Fitting a nanobody to a mixed charged and nonpolar site on a YlxR domain

The site on this YlxR domain-containing protein from Thermoanaerobacteraceae posed a problem of mixed chemistry. Lysines and arginines lay among glutamates, methionines and exposed strand backbone, so a binder had to cover nonpolar surface while compensating polar groups for the water they lost. All structures and binding outcomes described here were predicted by computation, and none was measured in an experiment.

Target sequence: MKAKKIPMRMCLGCQEMKPKKELLRIVKKAHSNDIQVDLTGKMSGRGCYICKNIDCLEKALKSKKIERALETSLTEDIIEQMRKEVSNE

Starting nanobody sequence: EVQLLESGGGEVQPGGSLRLSCAASGFTVSDQAMSWYRQAPGKQREWVSTIGTEGRANYAESVKGRFTISRDNAKNTLYLQMSSLRAEDTAVYYCATAPPGYAYTDEEDLKYWGQGTLVTVKP

A model of the two together, with the target as the first chain:
């Protein structure tokens, strides 16, 4: 039995490839412009990934990479939730 | 239409070097993460290297220190410089990318692949 392949994603902040489970997923839900932190990894919609640290999050926010990847703007509420999640891992 | 065309493969002695090229059309190589994969006969395709839009290079552990990914924006071309080649590096090498506008670099999300170029490292 071969070892399972670990899914890798690029962090939008540092642009390093990391195991998916080490990253915070941000999702634009299907059929809406709602943006949520996806704690399950199973939410439907377009998603992007950030390392679970404040430096990567702030870099991605400053460069507008999250908004570009999800093709919508971010509210203050979701930004605060993102900061909480990368700080309180 | 997005198209990718690899070249530069060939036969090389162990310890040798080759540079692979991936000419892109239908998009700008610096606007998307670009990846190299390889597949040896009878084996699963495996990730080799990825370069992000800001130039950050990422490598599989098996090739770190021996391979270098780069791009030339003026020629709209992705490169893989391979050094210290070994028999286990023998494979068909592919460049790949996601559809425009996508931020994913996982293999299942990459929709555009080249035809591949064969690298053979003699025993």
């Amino acid at each position: 039995m071969k070892a399972k392949k670990i899914p890798m994603r690029m962090c939008l902040g540092c642009q390093e490839m990391k195991p998916k489970k080490e990253l915070l997923r941000i999702v634009k839900k299907a059929h809406s412009n709602d943006i949520q932190v996806d704690l399950t990894g199973k939410m439907s919609g377009r998603g992007c990934y950030i390392c679970k640290n404040i430096d990567c999050l702030e870099k991605a926010l400053k460069s507008k990479k999250i908004e570009r990847a999800l093709e919508t703007s971010l509210t203050e509420d979701i930004i605060e939730q993102m900061r909480k999640e990368v700080s309180n891992e | 239409e997005v198209q990718l065309l690899e070249s530069g493969g060939g036969e090389v002695q162990p310890g040798g070097s080759l540079r692979l090229s991936c000419a892109a059309s239908g998009f700008t190589v610096s606007d998307q993460a670009m990846s190299w994969y390889r597949q040896a006969p009878g084996k699963q395709r495996e990730w080799v290297s990825t370069i992000g839009t800001e130039g950050r290079a990422n490598y599989a552990e098996s090739v770190k220190g021996r391979f270098t990914i780069s791009r030339d924006n003026a020629k709209n071309t992705l490169y893989l410089q391979m050094s210290s080649l070994r028999a286990e590096d023998t494979a068909v090498y592919y460049c790949a990318t996601a559809p425009p506008g996508y931020a994913y670099t996982d293999e299942e999300d990459l929709k555009y692949w080249g035809q591949g170029t064969l690298v053979t490292v003699k025993p």

Residues were numbered sequentially along each chain, not by an antibody scheme. In the starting model, the binder's CDR2 lay along target Q15, E16 and M17, while CDR3 reached target R9, M10 and G47. Each trial edited the current lead, initially this nanobody, and was compared with it.

Trial 1 introduced T53R/Y104R. In CDR2, T53 had hydrogen-bonded to target Q15, and in CDR3, Y104 to the backbone of target G47. Predicted affinity decreased sharply, and no reliable complex was obtained. Added positive charge may have suited this basic surface poorly, but neither edit was isolated.

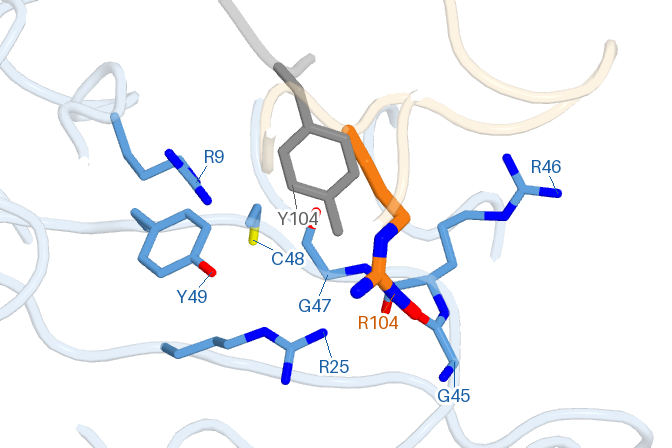
The Y104R edit is shown near target R46, G47 and C48, with the old side chain gray, the new one orange and target residues blue. Only one of the repeated predictions is pictured each time, with dashes for its possible hydrogen bonds; only those that persist from model to model count as bonds in the text.

Trial 2 made R56K/Y102R. R56 in CDR2 had rested on target Q15 and formed a salt bridge with target E16, while Y102 in CDR3 had grazed target R46. The calculation favored the pair, which became the current lead. K56 preserved the arginine's contacts, and R102 lay against R46 despite their like charges, so the contacts offered no clear explanation.

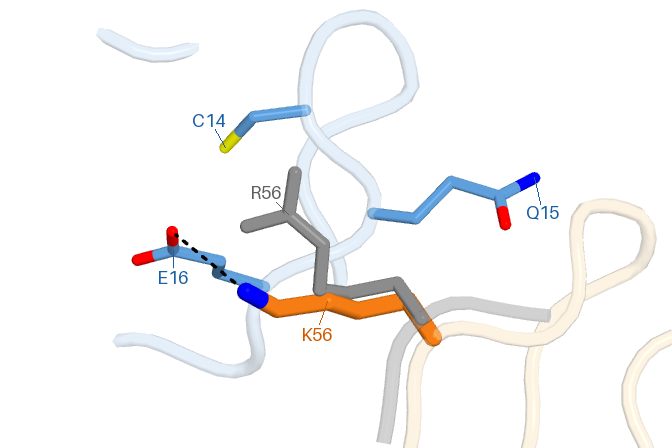
The R56K edit is shown beside target C14, Q15 and E16.

In trial 3, K56R/Y104R changed the lysine paired with target E16 and the tyrosine now resting on target M10. Predicted affinity was essentially unchanged, and the edits were not kept. R56 retained the salt bridge, while R104 met target A69 and took over from binder R102 against the like-charged target R46. Either basic residue seemed acceptable at 56.

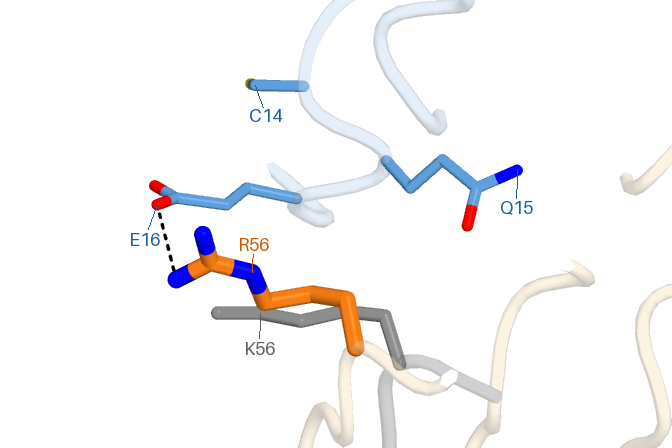
The K56R edit appears with target C14, Q15 and E16.

Trial 4, G52L/G55Y, enlarged two CDR2 glycines that had brushed target Q15, with G52 also near target M10. It came out behind in the prediction. L52 pressed against both residues and Y55 found no lasting partner, while binder T53 and E54 lost their hydrogen bonds to Q15. The bulk probably displaced the loop, outweighing new contacts made by binder T105.

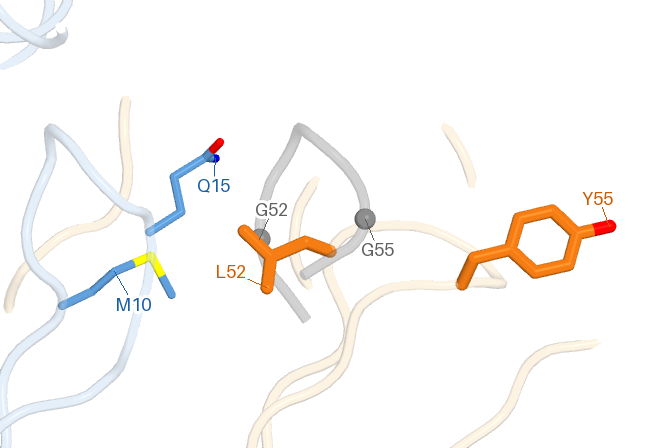
The G52L/G55Y edits are shown with target M10 and Q15.

Trial 5 tested T53L/E54W. Both old residues had hydrogen-bonded to target Q15, and E54 had paired with target K65. The variant was strongly disfavored by the calculation and could not be placed with confidence. Two hydrophobic side chains were presumably poor substitutes in this polar network.

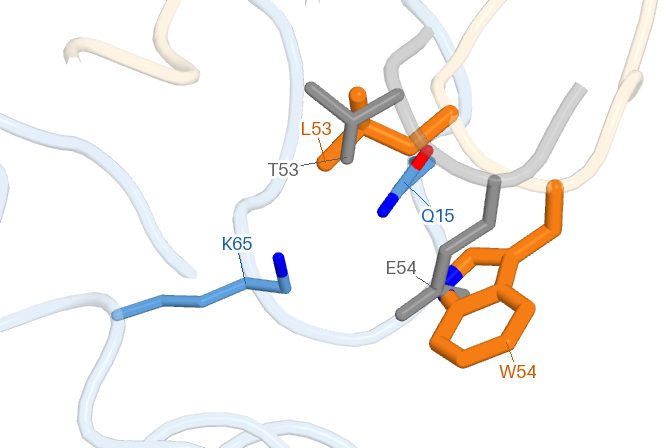
The T53L/E54W edits appear beside target Q15 and K65.

Trial 6, E54G/R102N, replaced the same glutamate along with the arginine lying against target R46. Predicted affinity fell steeply, again without a dependable binding geometry. Loss of the acid and a more flexible CDR2 were plausible causes, although R102N could have contributed.

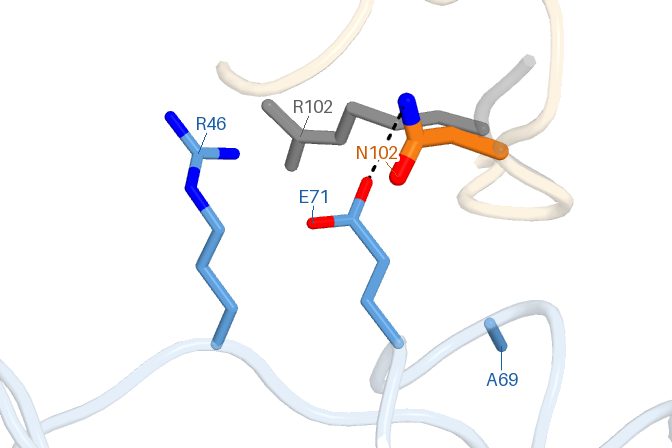
The R102N edit is shown near target R46, A69 and E71.

Trial 7 applied T53D/E54L to the pair facing target Q15 and K65. It finished about level in the prediction, and the current lead stood. D53 hydrogen-bonded to Q15 and took over the K65 salt bridge, while L54 kept the backbone hydrogen bond to Q15. The negative charge could apparently sit at either position.

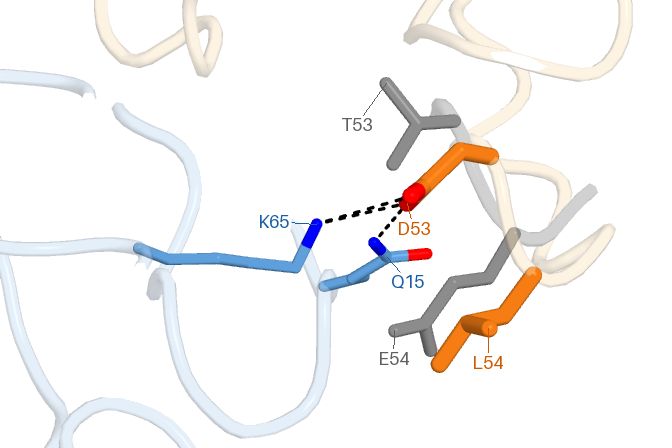
The T53D/E54L edits are drawn with target Q15 and K65.

Trial 8 made A98P/A103I in CDR3, where A98 had no persistent target contact and A103 had touched target A69. Predicted affinity increased, and both edits were carried forward. I103 covered target R68 as well as A69, while P98 stayed out of contact. Fuller packing against the helix was a likely reason, though proline might also have stiffened the loop.

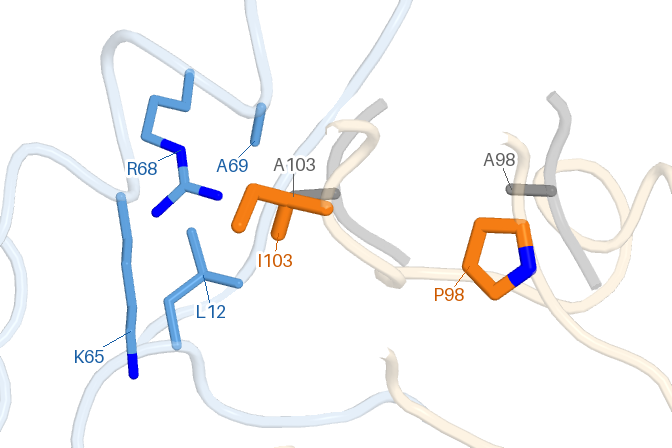
The A98P/A103I edits are shown with target L12, K65, R68 and A69.

In trial 9, I103L/Y104H altered that isoleucine, on target R68 and A69, and the tyrosine on target M10 and M17. The result was inferior by the score. L103 kept the helix contacts and added target L12, whereas H104 left the methionines for a hydrogen bond to the backbone of target G47. Losing the tyrosine's packing may have been the cost, although binder T105 moved onto both methionines.

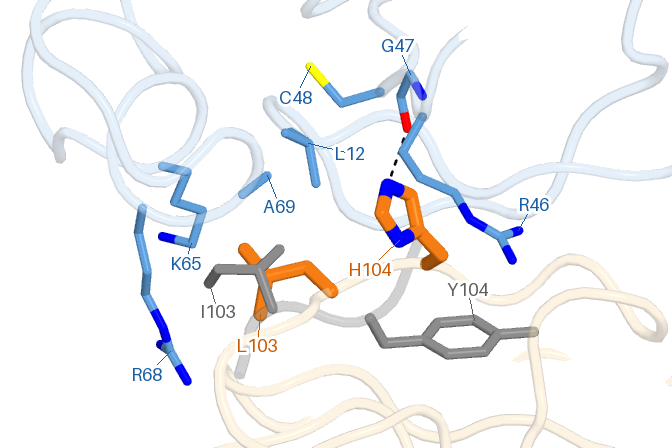
The I103L/Y104H edits appear among target L12, G47, R68 and A69.

Trial 10 was the single CDR1 edit A33V, at an alanine with no stable partner on the target. It came out ahead in the prediction and became the current lead. V33 reached target M10, and the backbone of binder I103 gained a hydrogen bond to target R46. The two added methyl groups probably filled space beside the nonpolar methionine.

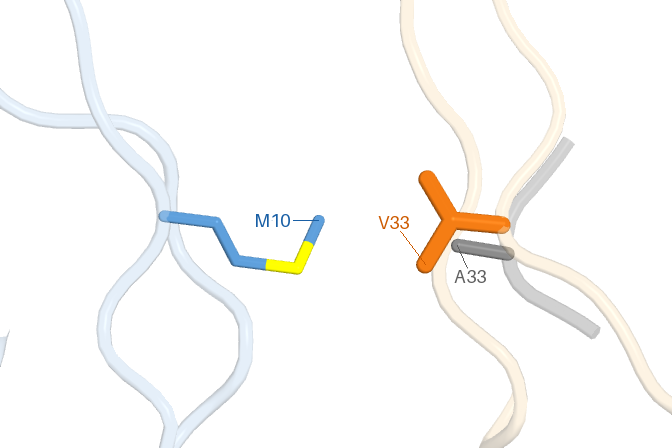
The A33V edit is shown next to target M10.

Trial 11, E54Q/D106M, replaced two acids: E54, then paired with target K59 and K65, and D106 in CDR3, paired with target R9. Predicted affinity decreased. Q54 kept its backbone hydrogen bond to target Q15 and M106 still lay against R9, but the salt bridges were gone, suggesting that charge pairing mattered at one or both sites.

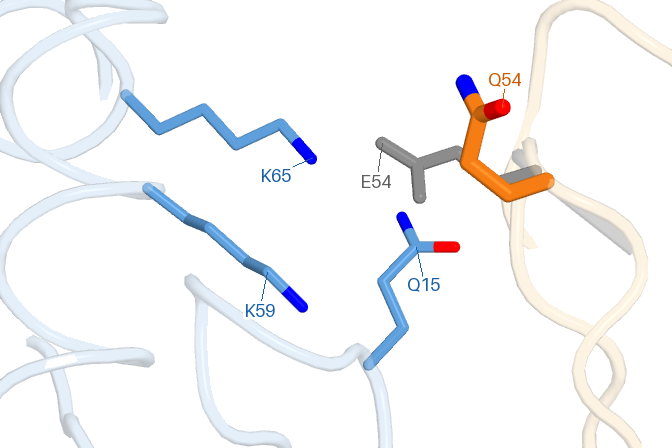
The E54Q edit is drawn with target Q15, K59 and K65.

Trial 12 introduced G52Q/K56V. G52 had lightly contacted target M10 and Q15, and K56 had bridged to target E16. The design fell far behind in the prediction, with no trustworthy model of the complex. Crowding at 52 and the missing charge at 56 could each have been responsible.

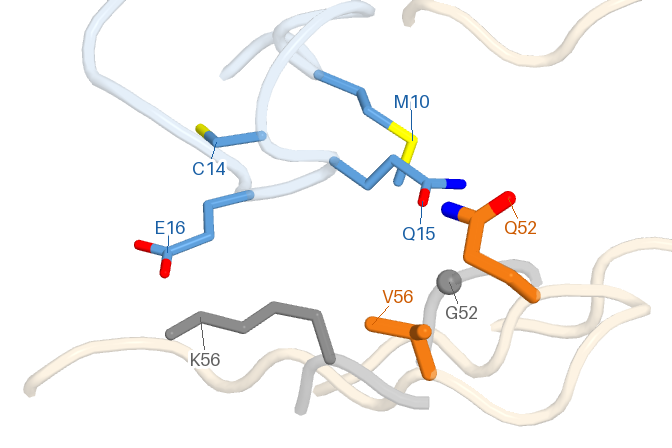
The G52Q/K56V edits appear near target M10, Q15 and E16.

Trial 13, R102V/D106Q, changed the arginine near target R46 and the aspartate paired with target R9. The calculation showed no real preference, so the current lead remained. V102 made no sustained contact, and Q106 touched R9 without a salt bridge. Relief of repulsion may have offset lost attraction, or neither charge mattered much.

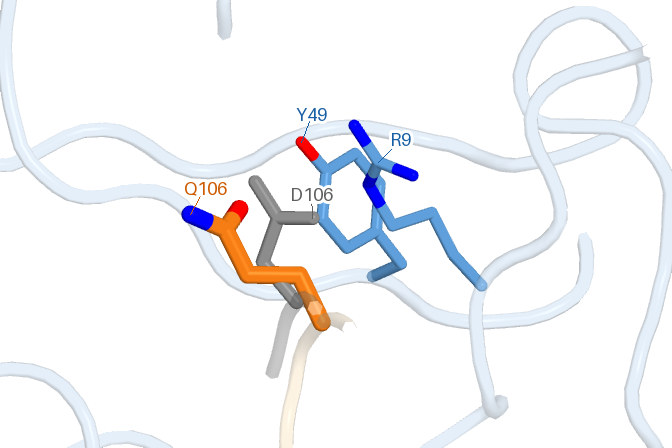
The D106Q edit is shown beside target R9 and Y49.

Trial 14 restored two alanines with V33A/I103A. V33 had touched target M10, and I103 had engaged target R46, R68 and A69. Predicted affinity decreased greatly. Of those contacts, only the one with A69 survived. Since binder P98 was still present, the proline alone appeared unable to sustain the earlier gains.

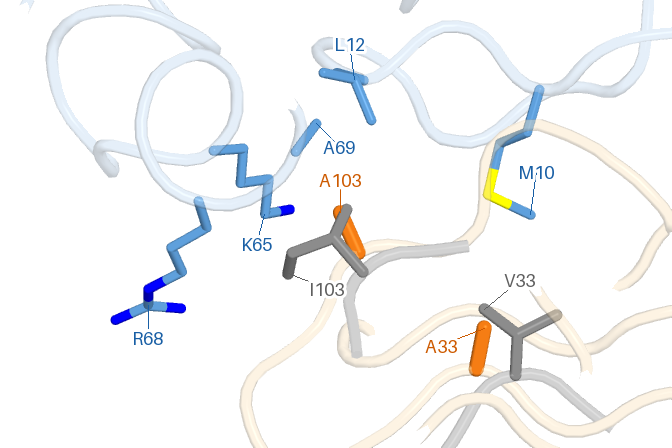
The V33A/I103A edits are drawn with target M10, R68 and A69.

Trial 15 tested T53N/E54W at the residues bonded to target Q15, with E54 also bridging to target K59 and K65. The calculation disfavored it. The Q15 hydrogen bonds persisted and W54 leaned on K65, but the salt bridges disappeared. As trial 7 had suggested, this loop seemed to need an acid.

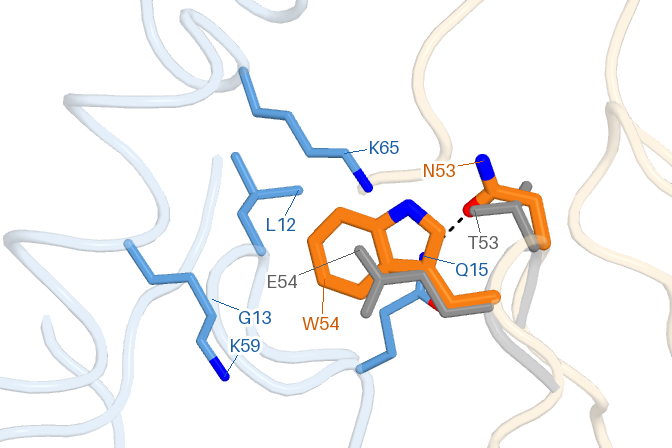
The T53N/E54W edits appear with target Q15, K59 and K65.

Trial 16 made K56F alone, at the lysine lying across target Q15 and E16. The variant was inferior by the score. F56 still touched E16 but lost both the salt bridge and the Q15 contact, implying that an aromatic ring could not replace a flexible cation here.

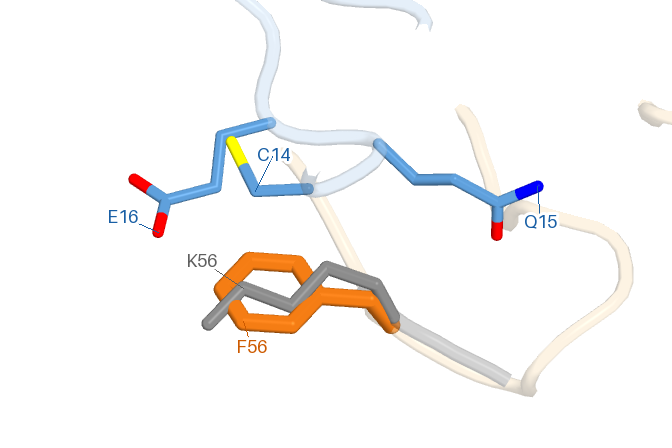
The K56F edit is shown near target C14, Q15 and E16.

In trial 17, K56L/D109Q replaced the salt-bridge partners of target E16 and R46, respectively. Predicted affinity dropped markedly. L56 merely rested against E16, Q109 scarcely reached R46, and binder I103 lost its backbone hydrogen bond to R46. Breaking ion pairs in both CDR2 and CDR3 probably compounded the loss.

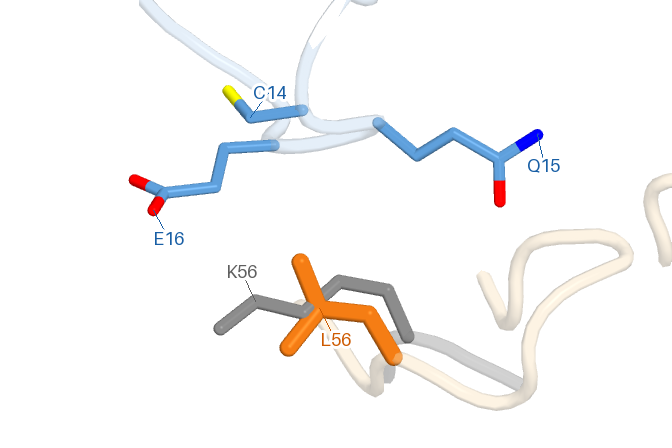
The K56L edit is drawn beside target C14, Q15 and E16.

Trial 18, T50S, removed a methyl group from a CDR2 threonine in slight contact with target M10 and M17. It came out far behind in the prediction. S50 grazed only M10, binder E54 and K56 stopped packing against target Q15, and the salt bridge to target K65 was lost. The branched threonine may have held the loop in position.

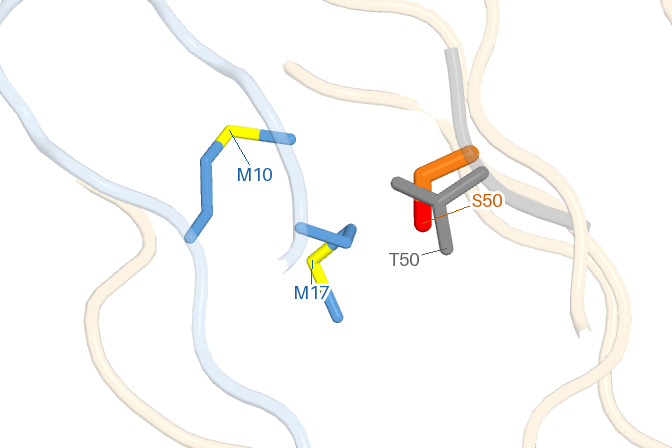
The T50S edit appears with target M10 and M17.

Trial 19 made I103Q/D109E. I103 had covered target R68 and A69, and both old residues had bonded to target R46. The pair was heavily disfavored by the calculation. Q103 touched target L12 and A69 but gave up R68 and R46, and E109 only skimmed R46. Nonpolar shape at 103, the length of the acid at 109, or both appeared to matter.

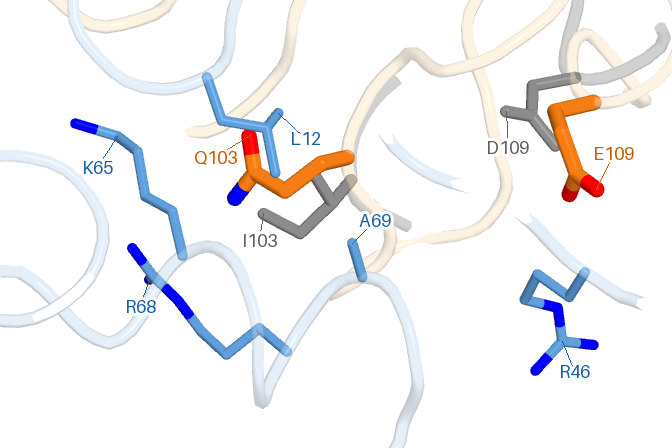
The I103Q/D109E edits are shown among target L12, R46, R68 and A69.

The best design overall was that of trial 10, which carried A33V/R56K/A98P/Y102R/A103I. It was far superior to the starting nanobody by the score, and its interface was modelled with confidence.

Final sequence: EVQLLESGGGEVQPGGSLRLSCAASGFTVSDQVMSWYRQAPGKQREWVSTIGTEGKANYAESVKGRFTISRDNAKNTLYLQMSSLRAEDTAVYYCATPPPGRIYTDEEDLKYWGQGTLVTVKP

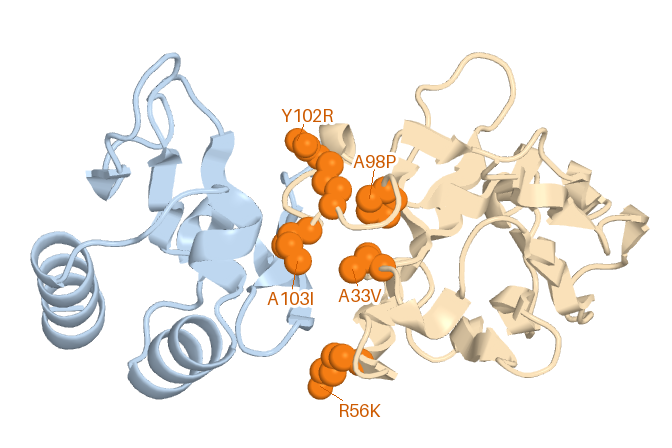
The whole final complex is shown with the target pale blue, the binder pale orange and the side chains that differ from the start as orange spheres.

Taken together, the predictions favored a binder whose CDR2 followed the target's Q15 to M17 strand, hydrogen-bonding through T53, E54 and N58. They preferred an acid at binder position 54, or alternatively 53, facing target K65, and lysine or arginine at 56 facing target E16. The favored nonpolar contacts placed V33 and Y104 on target M10, framework W47 on target M8 and M17, and I103 on target R68 and A69. Aspartate at 109 appeared the best partner for target R46, although it was never edited alone, whereas the charges at binder positions 102 and 106 could be removed together. The predictions argued against enlarging the CDR2 glycines, trimming T50 to serine, returning 33 and 103 to alanine, or trading the CDR2 salt bridges for hydrophobic bulk.